Editing a nanobody against the nucleoid-associated protein GXZ79_01485

The target is the nucleoid-associated protein GXZ79_01485, from the Terrabacteria group: MNPGMLNKLKKMQKEMMEAQEAIEQKEYFGKASGVTIIMQGTRQVIDVKINPEMLEEVEMLQDAILLATNDALKQIEKESEETMKQFSGGLGGFGF

The starting binder is a nanobody: EVQLVESGGGLVQAGGSLRLSCVASGIRVADESLAWYRQPPGNERDWVATIRRLQPNYADSVKGRFTVSRDNAKNTLYLQMNSLEPEDTATYYCWDPLYDIWGQGTLVTVSS

The two are predicted to dock like this:
Amino acid sequence: MNPGMLNKLKKMQKEMMEAQEAIEQKEYFGKASGVTIIMQGTRQVIDVKINPEMLEEVEMLQDAILLATNDALKQIEKESEETMKQFSGGLGGFGF
Amino acid sequence: EVQLVESGGGLVQAGGSLRLSCVASGIRVADESLAWYRQPPGNERDWVATIRRLQPNYADSVKGRFTVSRDNAKNTLYLQMNSLEPEDTATYYCWDPLYDIWGQGTLVTVSS
């Protein structure tokens, strides 16, 4: 590997780490039927909001919490995958 | 009916400051988690900041320069923007994620 290619790899690795850190700082809002789960890109839940009307039907509220939580997780996963795609072509020259 | 109305946008020189307002009706700003988003020209909306009961959180690109706050008596959410850069040029929206209600937006243009 020549020195110019090594420098490009180091730059790409830094850019990947910065992009991942940006995702971890963002907030994602998972939503379902009167429930919002606020999650950071680290997948830590940092807030839960419930429309009081949902308190009348416990089974509907349970379903909404489940759906909203998974919605936030899907958003994080999708953005993480899309971000990593930006870098996959550059790394393919060295193996896996 | 829940409504959010942004105002305070305009043209400002780089390095300048601007304060945006989001007046709410149909909800109490004190009880909600509310967010600011921005949409640069030709791009998708990007998260800027969220205010919650405990403490606000900010996108990395605006930390230290932007401050979100609220005035519960006026039922208003604020975004104080300092040290503005041309990259901050965008239409700014406030959003209530629980009810999925967006304001109509206010345009901020930062000239160099």

The site lies mostly on the target's β-strands. It offers nonpolar side chains such as Phe29, Val35 and Ile38 among charged ones, including Glu27, Lys31, Asp47 and Lys49, and extends to Ala22 and Gln25 on a helix. Residues are numbered sequentially along each chain, not by an antibody scheme, and CDR1 to CDR3 are the nanobody's variable loops. Every structure and outcome here is computed rather than measured.

Each design is made from the best so far, called the working design, and compared with it. The starting nanobody has no reliably predicted position on the target.

The first design, Thr50→Lys in the binder's CDR2, ranks lower. A short, hydroxyl-bearing side chain becomes long and positive, but neither version is placed firmly enough for contacts to explain the loss. Thr50 stays.

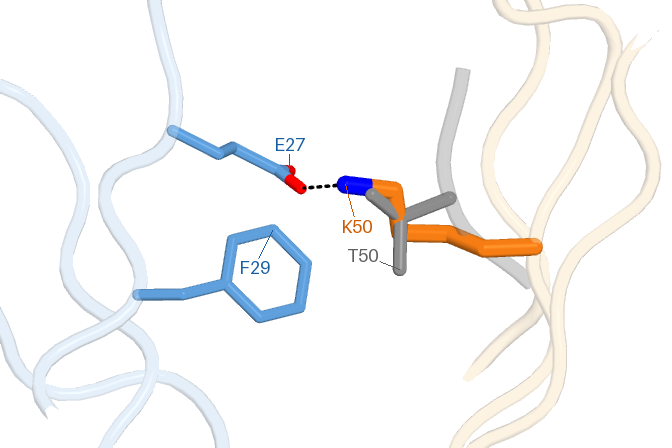
Thr50→Lys is shown with target Glu27 and Phe29, with the old side chain in gray, the new one in orange and target residues in blue. Dashes in these pictures mark polar contacts in a single prediction; a bond that most other predictions lack is treated as absent in the text.

Asp31→Arg/Tyr99→Thr, in CDR1 and CDR3, is predicted to bind worse. One edit reverses a charge and the other removes an aromatic ring. The pose remains uncertain, and either could be responsible.

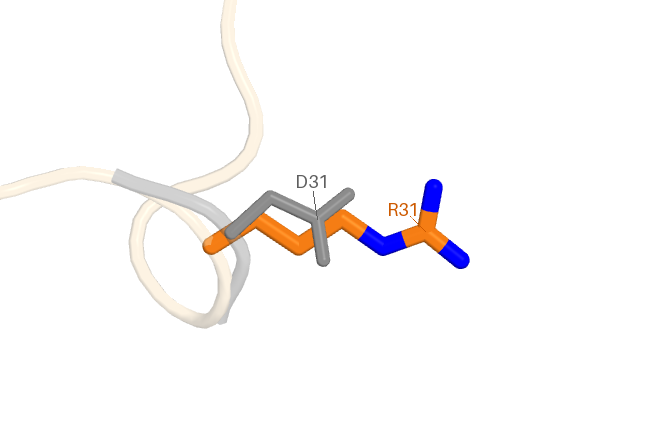
Asp31→Arg is shown, with no target residue near enough to draw.

Asp100→Glu in CDR3 gives a predicted loss. The negative charge is preserved and reaches one carbon farther, but without a dependable pose the reason for the loss is unclear.

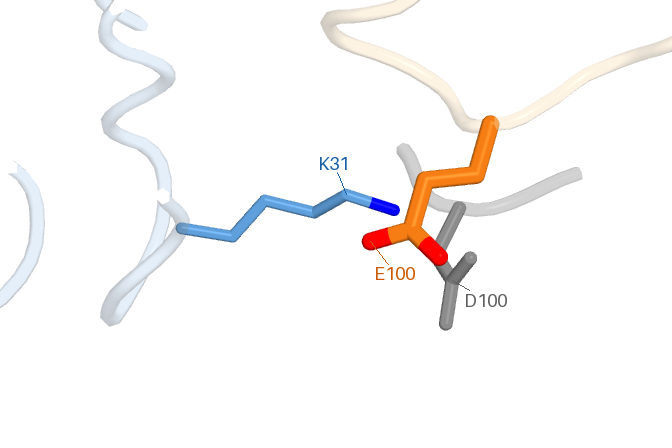
Asp100→Glu is shown with target Lys31.

With Ser33→Lys in CDR1, the design ranks lower. A long, flexible cation replaces a small polar residue, and the nanobody still finds no definite placement.

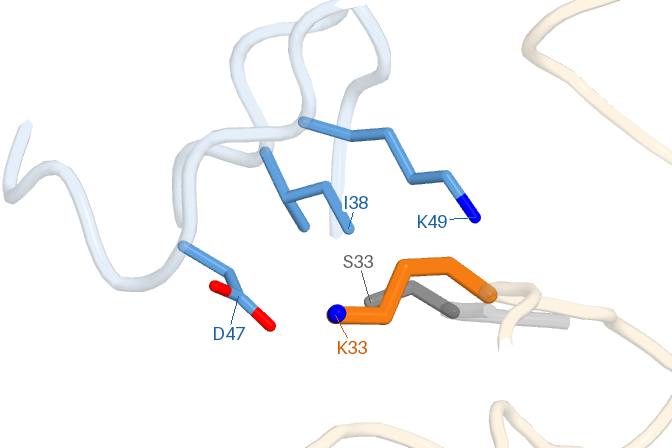
Ser33→Lys is shown with target Ile38, Asp47 and Lys49.

Asn57→Phe/Asp100→Tyr, in CDR2 and CDR3, is predicted to destabilize the complex. Aromatic rings can bury much surface when they meet a matching partner, but no trustworthy interface emerges here.

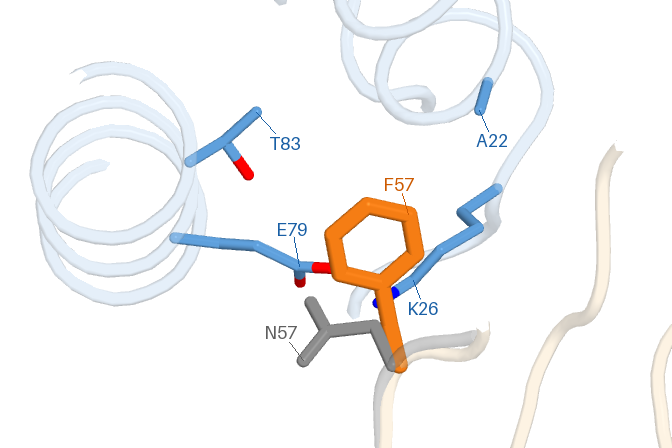
Asn57→Phe is shown with target Ala22, Lys26, Glu79 and Thr83, with the old binder laid onto the new pose.

Ser33→Tyr/Pro97→Ile ranks lower. It adds bulk to CDR1 and removes proline's backbone constraint from CDR3. The pose is unresolved, and the two effects cannot be separated.

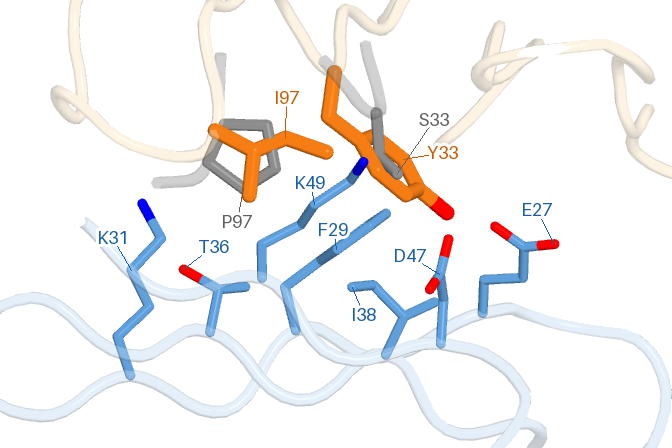
Ser33→Tyr/Pro97→Ile is shown with target Glu27, Phe29, Lys31, Thr36, Ile38, Asp47 and Lys49.

For Asn57→Leu/Tyr58→Trp in CDR2, the prediction is worse binding. These neighbors both become larger and more hydrophobic, with no reliable contacts to interpret.

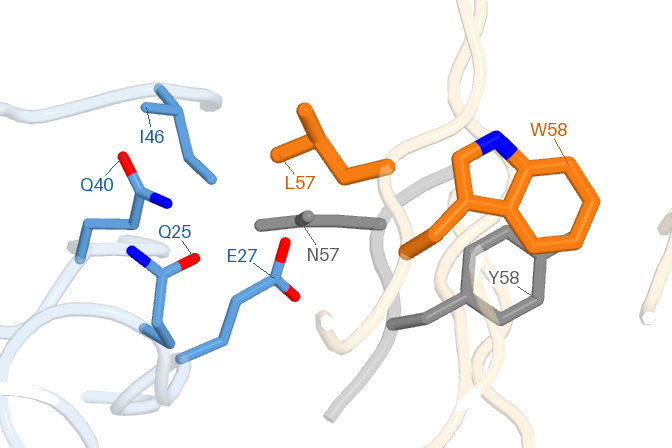
Asn57→Leu/Tyr58→Trp is shown with target Gln25, Glu27, Gln40 and Ile46.

Asp100→Pro brings a predicted loss. It removes a charge and restricts the CDR3 backbone while leaving the placement in doubt. The starting sequence is still the working design.

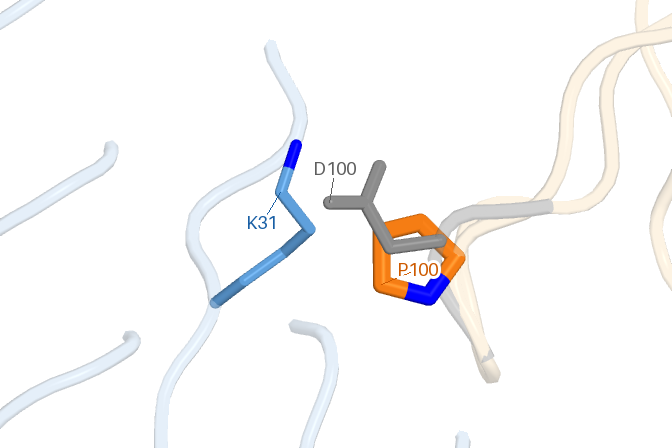
Asp100→Pro is shown with target Lys31.

Ser33→Ile in CDR1 ranks higher and becomes the working design. The nanobody now takes a credible pose, with its Ile33 resting against target Ile38 and Asp47. A branched hydrocarbon plausibly covers the nonpolar target Ile38 better than serine's hydroxyl or lysine's charged chain can.

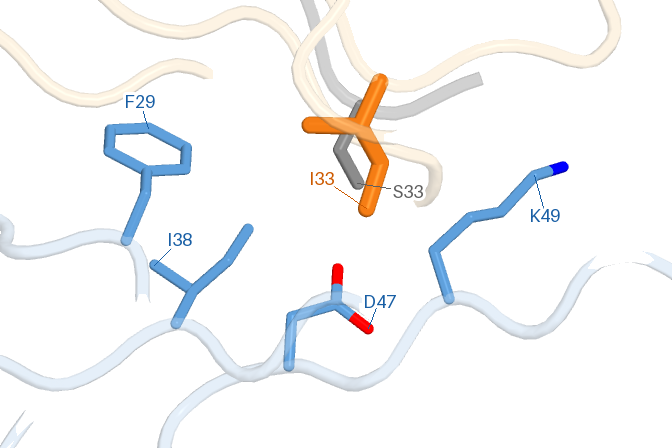
Ser33→Ile is shown with target Phe29, Ile38, Asp47 and Lys49.

Ile33→Tyr is predicted to bind far worse. The pose that brought isoleucine against target Ile38 and Asp47 gives way to an uncertain one. A likely reading is that this spot has too little room for a large, rigid ring. Ile33 stays.

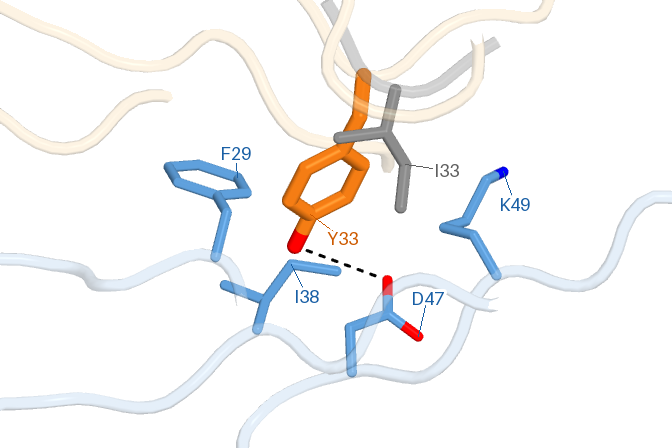
Ile33→Tyr is shown with target Phe29, Ile38, Asp47 and Lys49.

Tyr58→Val in CDR2 yields a predicted gain and is kept. The tyrosine only grazes target Gln25, and the valine has no consistent contact, so local packing does not explain the result. Elsewhere, binder Asp46 gains a salt bridge with target Lys26, and the backbone of binder Leu98 gains a hydrogen bond to target Thr36. Removing the ring may let the whole nanobody settle differently.

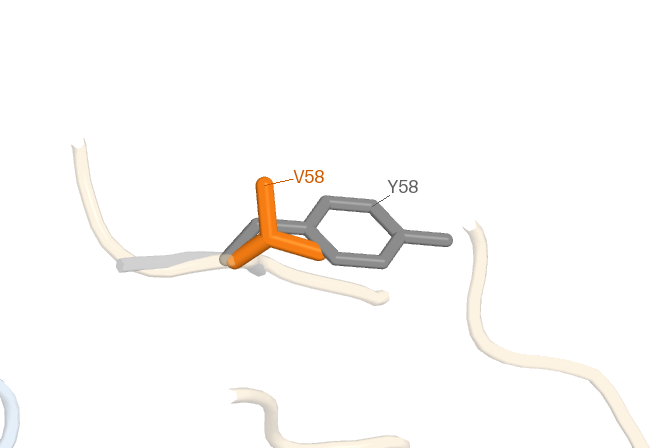
Tyr58→Val is shown, with no target residue close enough to appear.

Ile33→Leu ranks lower, so isoleucine is retained. In the working design, binder Ile33 lies against target Ile38, Asp47 and Lys49. Leucine keeps target Ile38 and reaches Phe29 but gives up Asp47 and Lys49, and the bond from binder Leu98 to target Thr36 disappears. Because the two side chains are isomers, shape probably matters here beyond hydrophobicity alone.

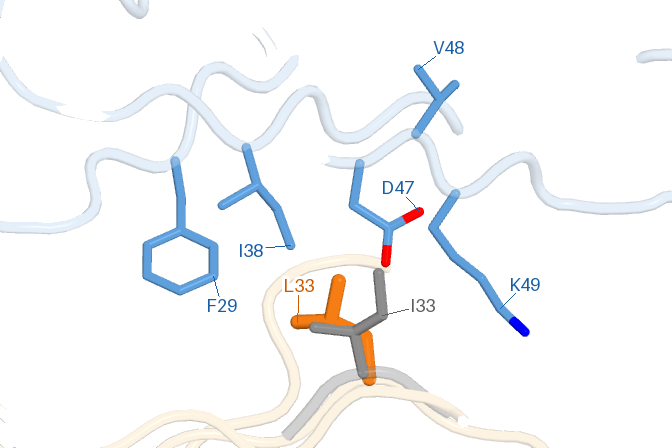
Ile33→Leu is shown with target Phe29, Ile38, Asp47, Val48 and Lys49.

Arg52→Ser in CDR2 is predicted to stabilize the complex and is carried forward. Arginine forms salt bridges with target Glu27 and Asp47, whereas serine stays against Asp47 and hydrogen-bonds to it. The binder also loses the bridge from its Asp46 to target Lys26 and the packing of its Asp100 against target Lys31.

The contacts alone would not suggest a gain. Salt bridges have costs, however, since the charges must shed water and a long side chain must be held still. Serine may engage target Asp47 more cheaply.

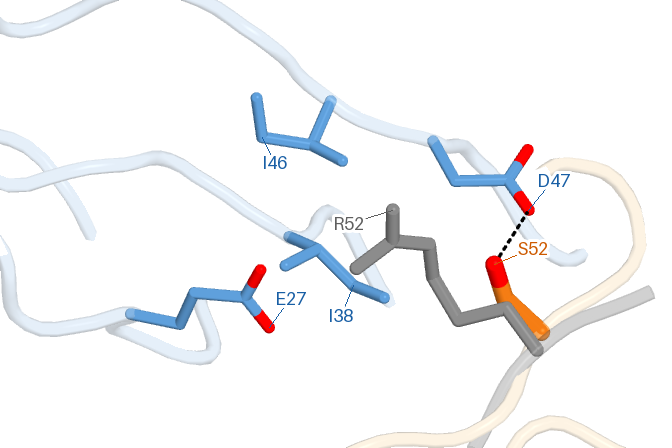
Arg52→Ser is shown with target Glu27, Ile38, Ile46 and Asp47.

Ile33→Val/Leu54→Gly, in CDR1 and CDR2, is predicted to bind better, and both edits enter the working design. Valine preserves the packing against target Ile38, Asp47 and Lys49. Glycine gives up leucine's contact with target Asp47 and merely brushes Ile46.

Binder Thr50 now meets target Glu27, binder Asp60 meets target Ala22, and the backbone of binder Pro97 bonds to target Lys31. Hydrogen bonds from binder Ser52 to target Asp47 and from the binder's Asp60 backbone to target Gln25 are lost. Smaller side chains may allow a better overall fit, though neither edit can take the credit alone.

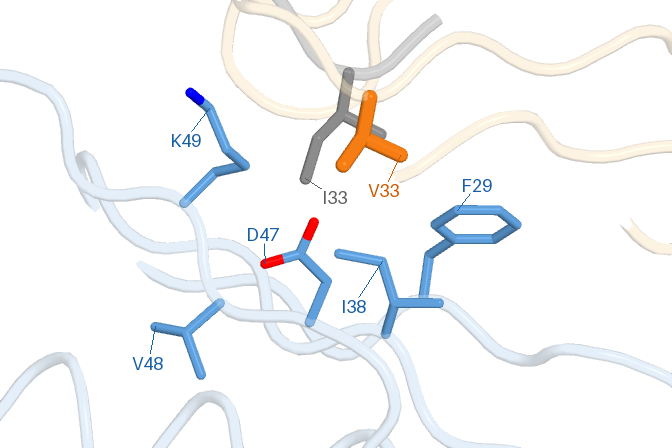
Ile33→Val is shown with target Phe29, Ile38, Asp47, Val48 and Lys49.

Asp31→Ser/Gln55→Arg, in CDR1 and CDR2, is a predicted loss and is set aside. Binder position 31 keeps its backbone hydrogen bond to target Lys49, and the arginine only skims target Ile46, where glutamine had no lasting contact. Binder Val33 loses target Asp47 and Lys49, and binder Thr50 loses target Glu27. Both edits make the binder more positive, which might be unwelcome around target Lys49.

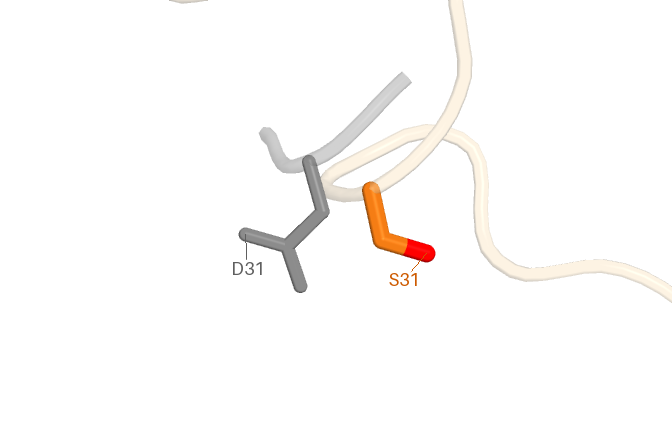
Asp31→Ser is shown, with no target residue within drawing range.

Val33→Ala/Tyr99→Trp, in CDR1 and CDR3, ranks higher and becomes the working design. Alanine keeps target Lys49 but no longer reaches Ile38 or Asp47. Tryptophan lies against target Asn51, whereas tyrosine made only glancing contact with target Asn51 and Pro52. Binder Leu98 loses target Asn51, and binder Arg53 comes near the like charge of target Lys49. The broader ring may outweigh these costs, or alanine may ease the fit; the paired edits leave this open.

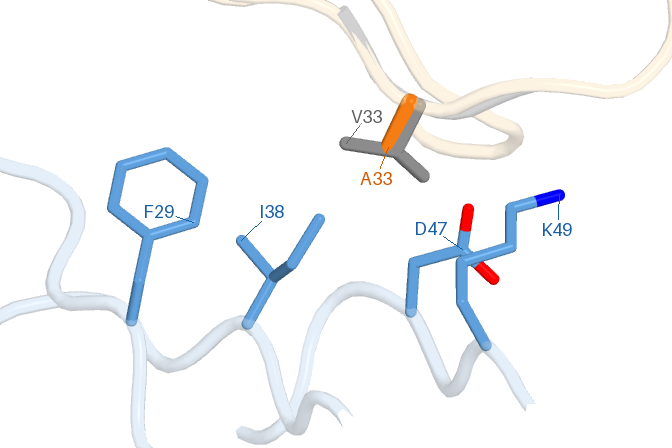
Val33→Ala is shown with target Phe29, Ile38, Asp47 and Lys49.

Asn57→Leu/Ala59→Leu in CDR2 is predicted to destabilize the complex and is not kept. Binder Asn57 hydrogen-bonds to target Gln25, including its backbone, and to Glu27. Leucine still touches target Glu27, but its side chain cannot make those bonds, which probably contributes to the loss. Binder position 59 only trades a faint contact with target Gln25 for one with Lys26. The backbone bond from binder Val58 to target Gln25 also goes, as does the contact of binder Asp60 with target Ala22.

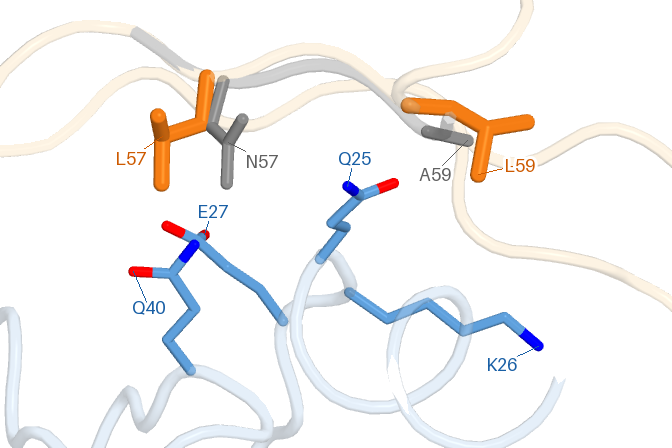
Asn57→Leu/Ala59→Leu is shown with target Gln25, Lys26, Glu27 and Gln40.

The best design overall carries Ser33→Ala/Arg52→Ser/Leu54→Gly/Tyr58→Val/Tyr99→Trp. It ranks far higher than the start, and its interface is predicted with confidence.

Its sequence is: EVQLVESGGGLVQAGGSLRLSCVASGIRVADEALAWYRQPPGNERDWVATISRGQPNVADSVKGRFTVSRDNAKNTLYLQMNSLEPEDTATYYCWDPLWDIWGQGTLVTVSS

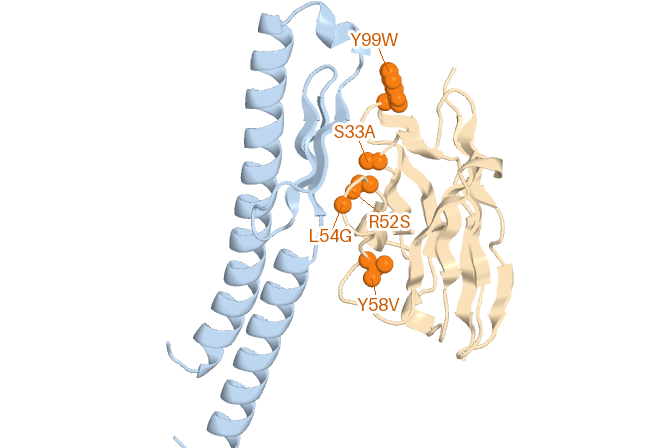
The whole final complex is shown with the target in pale blue, the binder in pale orange and the side chains that differ from the start as orange spheres.

The predictions favor a binder that surrounds target Phe29 with aromatic and other nonpolar surface, supplied here by framework Tyr37 and Trp47 together with binder Thr50, Trp95 and Pro97. CDR3 extends the interface: its Pro97 backbone bonds to target Lys31 and Thr36, its hydrophobic Leu98 covers target Val35, Lys49 and Ile50, and its broad Trp99 ring meets target Asn51.

Around that packing, the favored design supplies polar partners. Binder Asn57 bonds to target Gln25 and Glu27, and binder Thr50 to target Glu27. Salt bridges join binder Arg53 to target Asp47 and binder Asp100 to target Lys31, while the backbones of binder Asp31 and Val58 bond to target Lys49 and Gln25, respectively.

The predictions also favor compact side chains at several binder positions: serine at 52, valine at 58 and, as part of a pair, glycine at 54. Position 33 suits isoleucine, or valine and alanine alongside their partner edits, while lysine, leucine and especially tyrosine are best avoided there. On weaker evidence, from paired edits or uncertain poses, the predictions also discourage making binder Asn57 hydrophobic, putting lysine at 50, or replacing the aspartates at 31 and 100.